# Designing a nanobody against a DUF4258 protein

Our target is a DUF4258 domain-containing protein from Micrococcales, possibly just one domain of it.

Target sequence: MPIEWTTSAGKHKVPREDVLYAIANATGSEELQGHPGETTTVYVGHPHGQTDRYIEVIVAVRPPATLTIFHAMPLTDLYRHLI

Starting nanobody, numbered sequentially along the chain: DVQLVESGGGLVQAGGSLRLSCAASGFTFEDNNMYWGRQAPGKGREWVSGIYDGPDTKAYASSVKGRFTISRDNAKNTLYLQMNNLKPEDTALYYCVKEDNDDVITPSGDDSTYYWGQGTQVTVSS

A model of the two together, with the target as the first chain:
């Protein structure tokens, strides 16, 4: 599945490898309200295996096969329940 | 200077509705994630809702999902919170919140700086 990265995904300077690690090793996720025709999900996880810090990553999936990462930053309290 | 001025608070009976507004200035409003926070008497601040600068994406704390709707009008530099079916536990000082996003050249998630307005009081009687 091709992964697309928006400019907004890089806004908080989270390295792409950390973003992918957090998605793959997420401690929690939930669906958000987003654009019709897409499924929008927030993932919470560690940016790598050597830390107790968390990041949040928001991903939109548009059928049949487009995955877009448009938000990644240190964890906010909005998603602390997903730890 | 970043300025965030909240309005629209007041006293309302349970089950009622209020619409909060936040007039924003001093930054490029449309490029910023914006949030509502609140602080109930004797409690810490909590995040209520967020709206992102990407695809029209919105987030809500579980206690307000289905009752509150965040929105923004980028032409007017204004953030809104429509609050329906209000409950006494929604009583709080409500704040408009801007993330510090000067391109977040040095982001530190644990130490991120946020700009909070002065707040608008919402009081819900039973």

Every structure and every change in binding you will see is a computational prediction, with no measurement to confirm it.

## 1. Asparagine at position 52

We begin in the nanobody's CDR2, with asparagine in place of Tyr52. The tyrosine rests against the target's Ile58 and His71 and hydrogen-bonds to its Tyr79.

This substitution is expected to hurt badly, and the variant cannot be placed reliably on the target. Asparagine can form hydrogen bonds, but it probably lacks the reach and nonpolar surface of the ring. The starting design remains the parent, our best design so far.

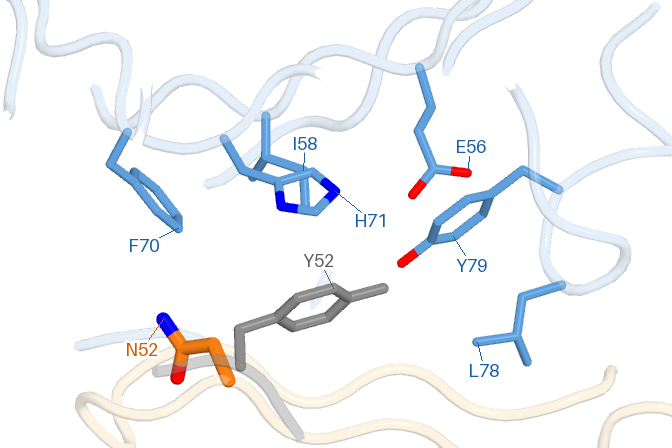
Asparagine in place of Tyr52, laid onto the parent's pose near the target's Ile58, His71 and Tyr79, with the old side chain gray, the new one orange and target residues blue. In every panel, a dashed line is a polar contact in that particular model; the text goes by what most predictions agree on, which may be fewer bonds.

## 2. Glutamate at position 52

Now put glutamate in place of Tyr52, the same ring that meets the target's Ile58, His71 and Tyr79.

The change is predicted to be very harmful, again leaving no dependable pose. Burying a carboxylate beside isoleucine would plausibly be costly, on top of losing the ring.

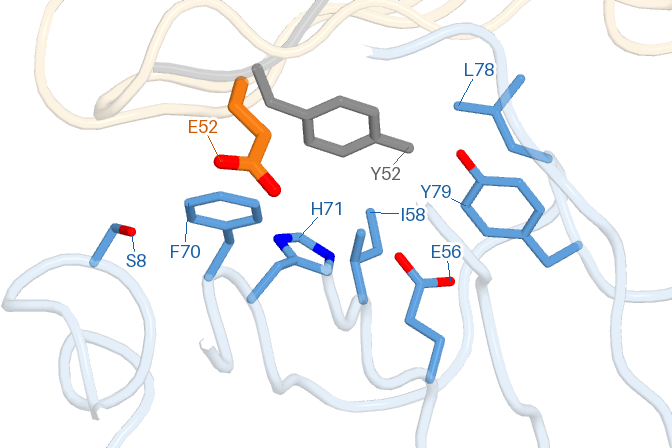
Glutamate in place of Tyr52, with the target's Ile58, His71 and Tyr79.

## 3. Positions 53, 59, 101 and 109

Here we have glutamine in place of Asp53, phenylalanine in place of Ala59, tryptophan in place of Asn101 and isoleucine in place of Gly109. In CDR2, Asp53 forms a salt bridge with the target's Lys11, and Ala59 touches its Tyr79. In CDR3, Asn101 and Gly109 only graze the target's Lys11 and Pro74, respectively.

Together they are expected to hurt, so the parent stays. The pose is too uncertain to read. Lost charge pairing or added bulk could be responsible, but we cannot single out a substitution.

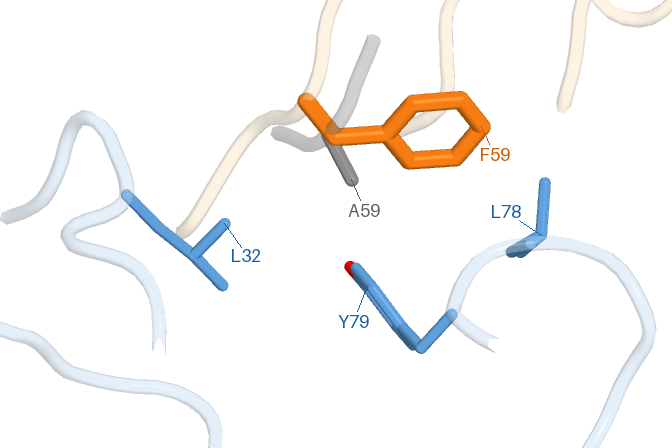
Phenylalanine in place of Ala59, with the target's Leu32, Leu78 and Tyr79.

## 4. Isoleucine at position 52

What about isoleucine in place of Tyr52, facing the target's Ile58, His71 and Tyr79?

We expect it to hurt a great deal, and no convincing pose emerges. Nonpolar character alone seems insufficient: this short, branched side chain has neither a flat face nor a hydroxyl. We keep tyrosine.

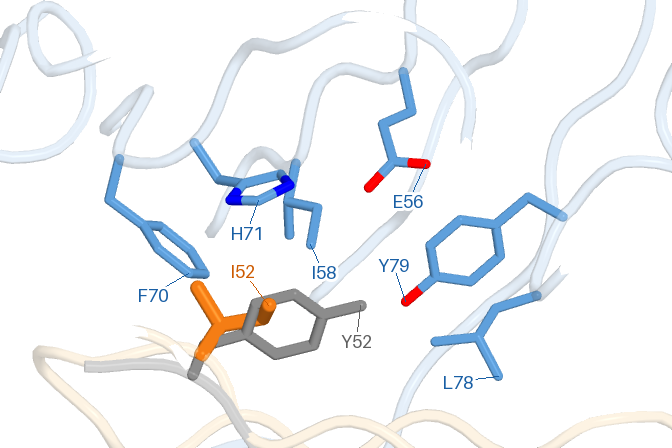
Isoleucine in place of Tyr52, with the target's Ile58, His71 and Tyr79.

## 5. Arginine at position 55

Further along CDR2, take arginine in place of Pro55, which has no consistent contact with the target.

This one is predicted to be helpful, and the variant becomes the parent. Arginine forms a salt bridge with the target's Glu38, lies against its Phe70 and makes a hydrogen bond involving the backbone with its His35. The nanobody's Tyr52 also settles against the target's Tyr79. A long, positive side chain probably suits a spot offering both an aromatic surface and an acid.

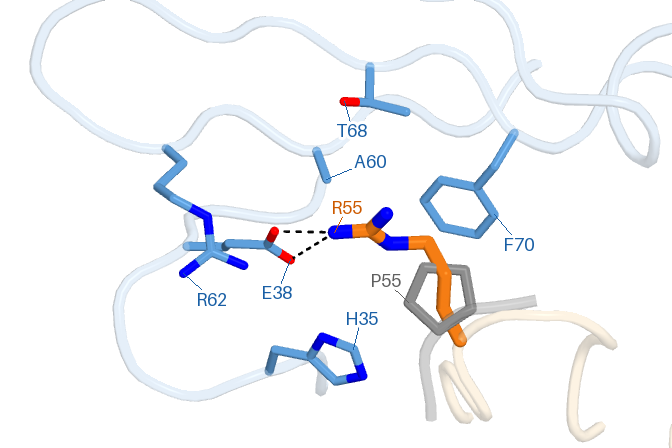
Arginine in place of Pro55, with the target's His35, Glu38 and Phe70.

## 6. Leucine at position 52

On this parent, consider leucine in place of Tyr52, which touches the target's Ile58, His71 and Tyr79 and hydrogen-bonds to the last.

Leucine is expected to hurt and is not kept. Of those partners it retains only His71, and the backbone hydrogen bond between the nanobody's Lys58 and the target's Gln33 disappears. Leucine apparently fills only part of the ring's space.

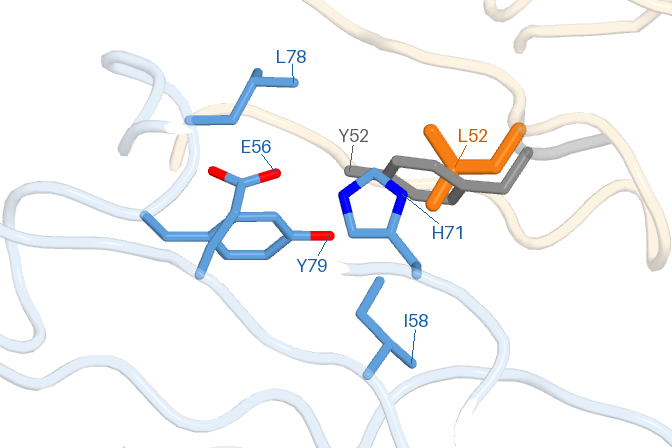
Leucine in place of Tyr52, with the target's Ile58, His71 and Tyr79.

## 7. Tyrosine at position 54

Next comes tyrosine in place of Gly54, a CDR2 residue with no lasting hold on the target.

The substitution is predicted to be very helpful, giving us a new parent. The ring spreads over the target's Thr6, Glu38, Ala60, Thr68 and Phe70, and hydrogen-bonds to Glu38. It likely fills a patch that glycine left bare.

The neighbors adjust too. The nanobody's Asp53 and Arg55 gain hydrogen bonds to the target's Ser8 and His35, respectively. Arg55 leaves the target's Phe70, while Tyr52 shifts its packing from Tyr79 to Phe70.

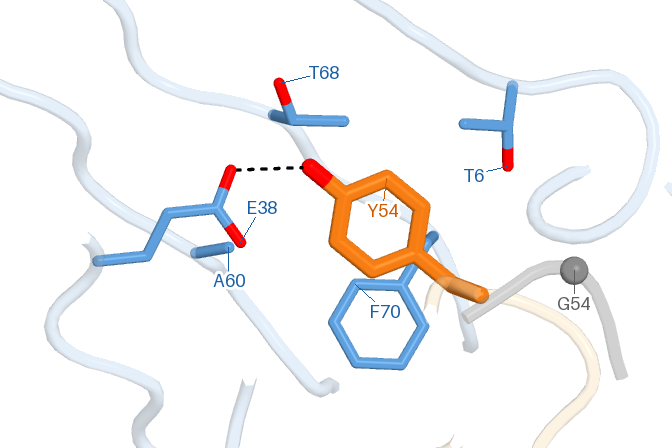
Tyrosine in place of Gly54, with the target's Thr6, Glu38, Ala60, Thr68 and Phe70.

## 8. Positions 53, 54, 58 and 111

This variant has leucine in place of Asp53, serine in place of Tyr54, tyrosine in place of Lys58 and leucine in place of Asp111. Asp53 engages the target's Ser8 and Lys11, Tyr54 covers the patch we just saw, and Lys58 pairs backbones with the target's Gln33. Asp111, in CDR3, has no steady partner.

The set is expected to hurt severely, and we leave it behind. Leu53 and Ser54 hold only the target's Ser8, and Arg55 lets go of its His35. Tyr58 preserves the backbone pairing, and Leu111 stays unengaged. The missing ring and salt bridge are likely causes, though their shares are unknown.

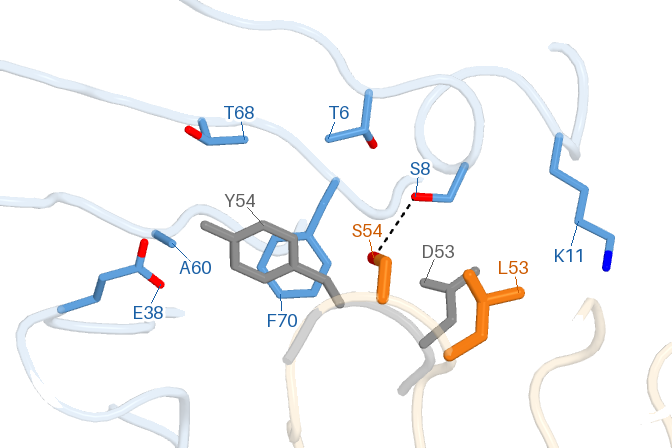
Serine in place of Tyr54 and leucine in place of Asp53, with the target's Ser8, Lys11, Glu38 and Phe70.

## 9. Positions 35, 101, 109 and 111

Now take arginine in place of Tyr35, leucine in place of Asn101, alanine in place of Gly109 and glutamate in place of Asp111. Tyr35, in CDR1, leans on the target's Leu78. Asn101 touches the target's Lys11, Gly109 brushes its Pro74, and Asp111 has no regular contact.

The combination is predicted to be harmless but no improvement, so the parent stands. Arg35 only skims the surface around the target's Leu78, Leu101 keeps the Lys11 contact, Ala109 grazes its Lys13, and Glu111 stays free. The nanobody's Trp47 and Ala59 gain contacts with the target's Asp77 and Leu32, respectively, so gains and losses may cancel.

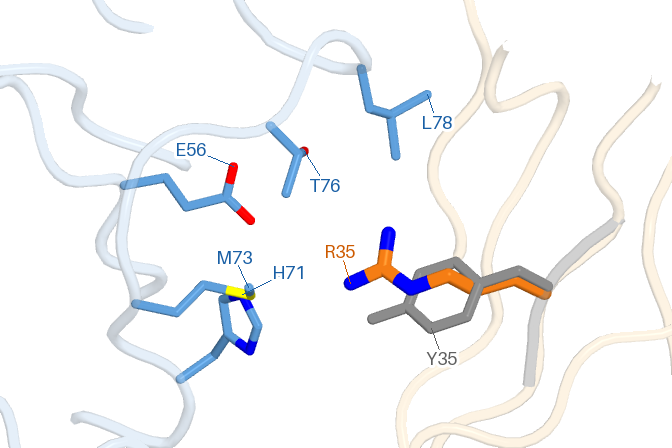
Arginine in place of Tyr35, with the target's Glu56, His71, Met73, Thr76 and Leu78.

## 10. Alanine at position 113

In CDR3, we put alanine in place of Thr113, which does not consistently touch the target.

This is expected neither to help nor to hurt. Alanine finds no partner either, which probably explains the indifference. Threonine stays.

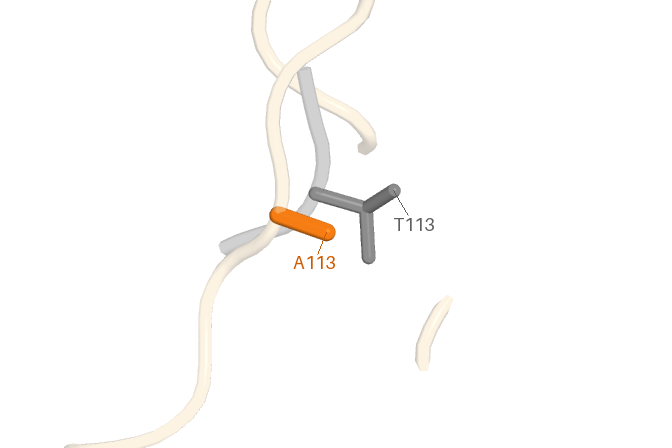
Alanine in place of Thr113, with no target residue close enough to draw.

## 11. Tyrosine at position 32

Over in CDR1, try tyrosine in place of Asn32, another residue without a steady target contact.

The prediction is a harmless change with no benefit, and the parent is unchanged. The ring remains unengaged; presumably, added size pays only where there is a surface to meet.

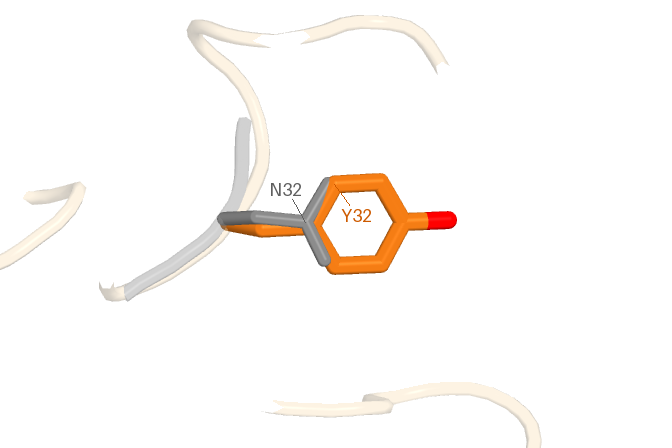
Tyrosine in place of Asn32, with no target residue within drawing distance.

## 12. Arginine at position 52

Consider arginine in place of Tyr52, which now touches the target's Ile58, Phe70 and His71 and hydrogen-bonds to its Tyr79.

Arginine is predicted to be highly harmful and is dropped. It holds only His71, through packing and a hydrogen bond. The nanobody's Trp47, Asp53 and Tyr54 each lose a contact, although its Asp100 gains a backbone hydrogen bond to the target's Lys11. Length and polarity apparently cannot replace the ring's fit.

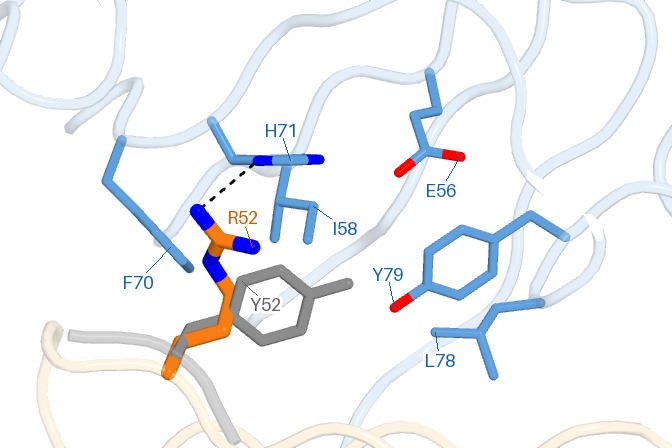
Arginine in place of Tyr52, with the target's Ile58, Phe70, His71 and Tyr79.

## 13. Positions 30, 105, 110 and 114

Here we have lysine in place of Glu30 in CDR1 and, in CDR3, tyrosine in place of Ile105, alanine in place of Asp110 and phenylalanine in place of Tyr114. Glu30 and Ile105 have no stable contacts, while Asp110 and Tyr114 just brush the target's Pro74 and Met73, respectively.

These substitutions are expected to help, and all pass into the new parent. Tyr105 pairs backbones with the target's His12, lies against its Lys13, Val14, Pro15 and Pro47, and hydrogen-bonds to its Asp18. Phe114 settles onto the target's Met73, Ala110 remains peripheral, and Lys30 stays free.

Elsewhere, the nanobody's Asn33 gains a hydrogen bond to the target's His71, and its Lys65 loses a salt bridge to the target's Glu30. The new foothold at Tyr105 is a plausible source of the gain, but this variant does not isolate it.

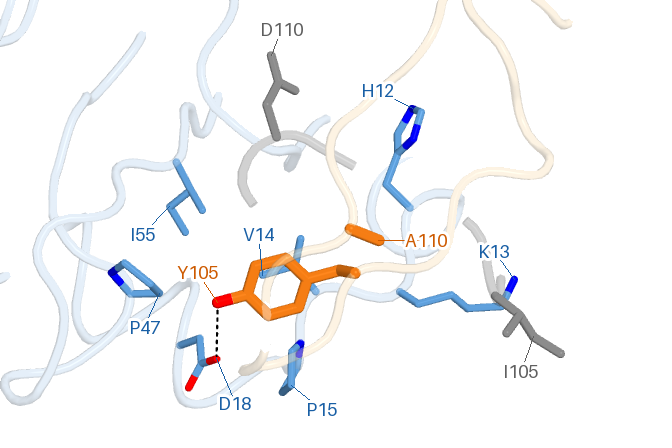
Tyrosine in place of Ile105 and alanine in place of Asp110, with the old binder laid onto the new pose near the target's His12, Pro15, Asp18 and Pro47.

## 14. Positions 54, 58, 105 and 109

Next we take isoleucine in place of Tyr54, asparagine in place of Lys58, phenylalanine in place of Tyr105 and serine in place of Gly109. The tyrosines hydrogen-bond to the target's Glu38 and Asp18, respectively. Lys58 meets its Gln33, and Gly109 makes a backbone hydrogen bond to its Arg53.

We expect this set to hurt greatly, so the parent stays. Ile54 reaches only the target's Thr6 and Phe70. Phe105 remains well packed but cannot hydrogen-bond to Asp18. Asn58 keeps just the backbone pairing, Ser109 loses the Arg53 bond, and Arg55 slips off the target's His35. The lost polar contacts probably matter, though no single substitution can be blamed.

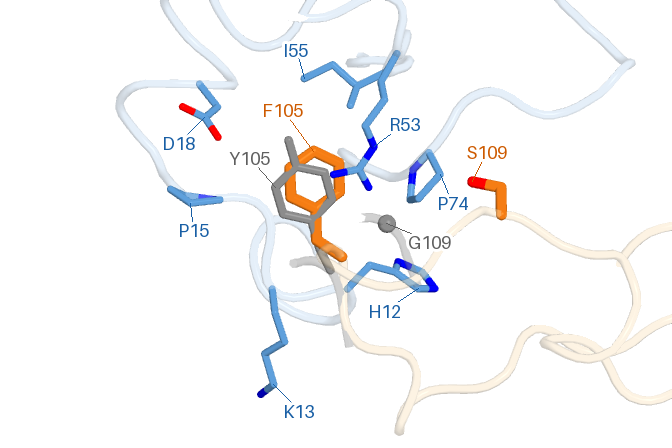
Phenylalanine in place of Tyr105 and serine in place of Gly109, with the target's His12, Asp18, Arg53 and Pro74.

## 15. Histidine at position 104

Staying in CDR3, we put histidine in place of Val104, which lightly touches the target's His12.

Histidine is predicted to be harmless, without any advantage, so valine stays. The new ring rests against the target's Lys13, but an extra contact with a flexible lysine may be worth little.

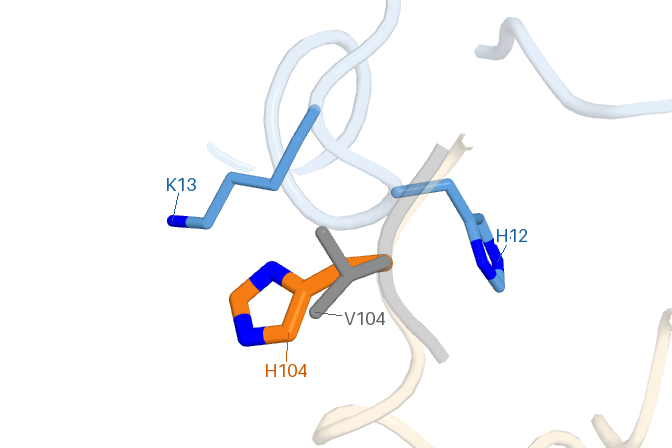
Histidine in place of Val104, with the target's His12 and Lys13.

## 16. Arginine at position 54

Take arginine in place of Tyr54, the ring covering the target's Thr6, Glu38, Ala60, Thr68 and Phe70.

This is expected to hurt, and tyrosine is retained. Despite the nearby acid, arginine makes no steady contact. The nanobody's Tyr52 also loses the target's Phe70, and Asp53 loses its bond to Ser8. A rigid ring likely fills this patch and steadies its neighbors better than a flexible chain does.

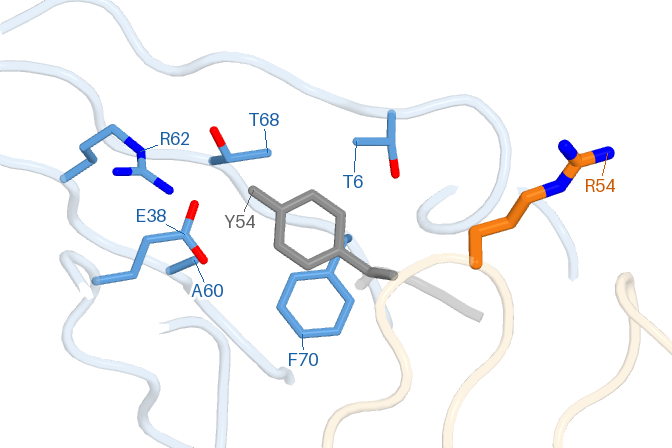
Arginine in place of Tyr54, with the target's Glu38, Arg62 and Phe70.

## What this target wants from a binder

The best design is variant 13, carrying Lys30, Tyr54, Arg55, Tyr105, Ala110 and Phe114. It is predicted to bind far better than the starting nanobody, with a confidently modelled interface.

Final sequence: DVQLVESGGGLVQAGGSLRLSCAASGFTFKDNNMYWGRQAPGKGREWVSGIYDYRDTKAYASSVKGRFTISRDNAKNTLYLQMNNLKPEDTALYYCVKEDNDDVYTPSGADSTFYWGQGTQVTVSS

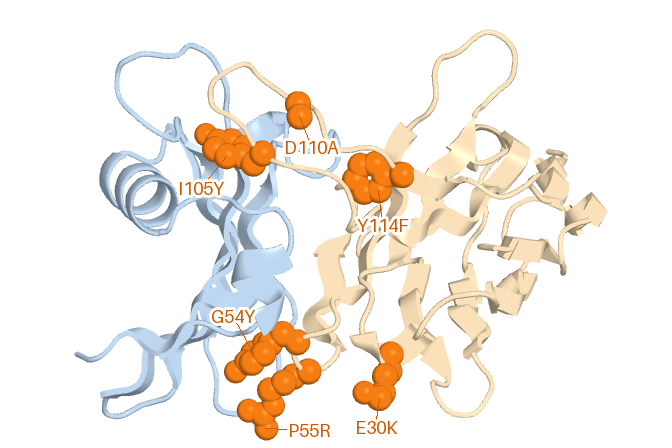
The final complex, with the target pale blue, the nanobody pale orange and side chains that differ from the start as orange spheres.

The predictions favor a CDR2 built around tyrosines. Tyr52 fits against the target's Ile58, Phe70 and His71 and hydrogen-bonds to its Tyr79, while Tyr54 covers the adjoining patch and hydrogen-bonds to its Glu38. Arginine at 55 is favored over proline and pairs with that same acid, despite lying near the target's positive Arg62. Asp53, pairing with the target's Lys11, looks worth keeping, although it was only replaced in combinations.

In CDR3, the predictions lean toward tyrosine at 105, reaching the target's Asp18, and phenylalanine at 114, against its Met73, with the same caution about combinations. In the final model, the nanobody's Glu99 and Asp111 also form salt bridges with the target's Lys11 and Arg53, respectively.

What the predictions discourage is trading either CDR2 tyrosine for a small polar, aliphatic or charged side chain. The changes at nanobody positions 32, 104 and 113 offer no expected gain. Above all, the modelled target favors rings that meet a surface while their hydroxyls find a partner.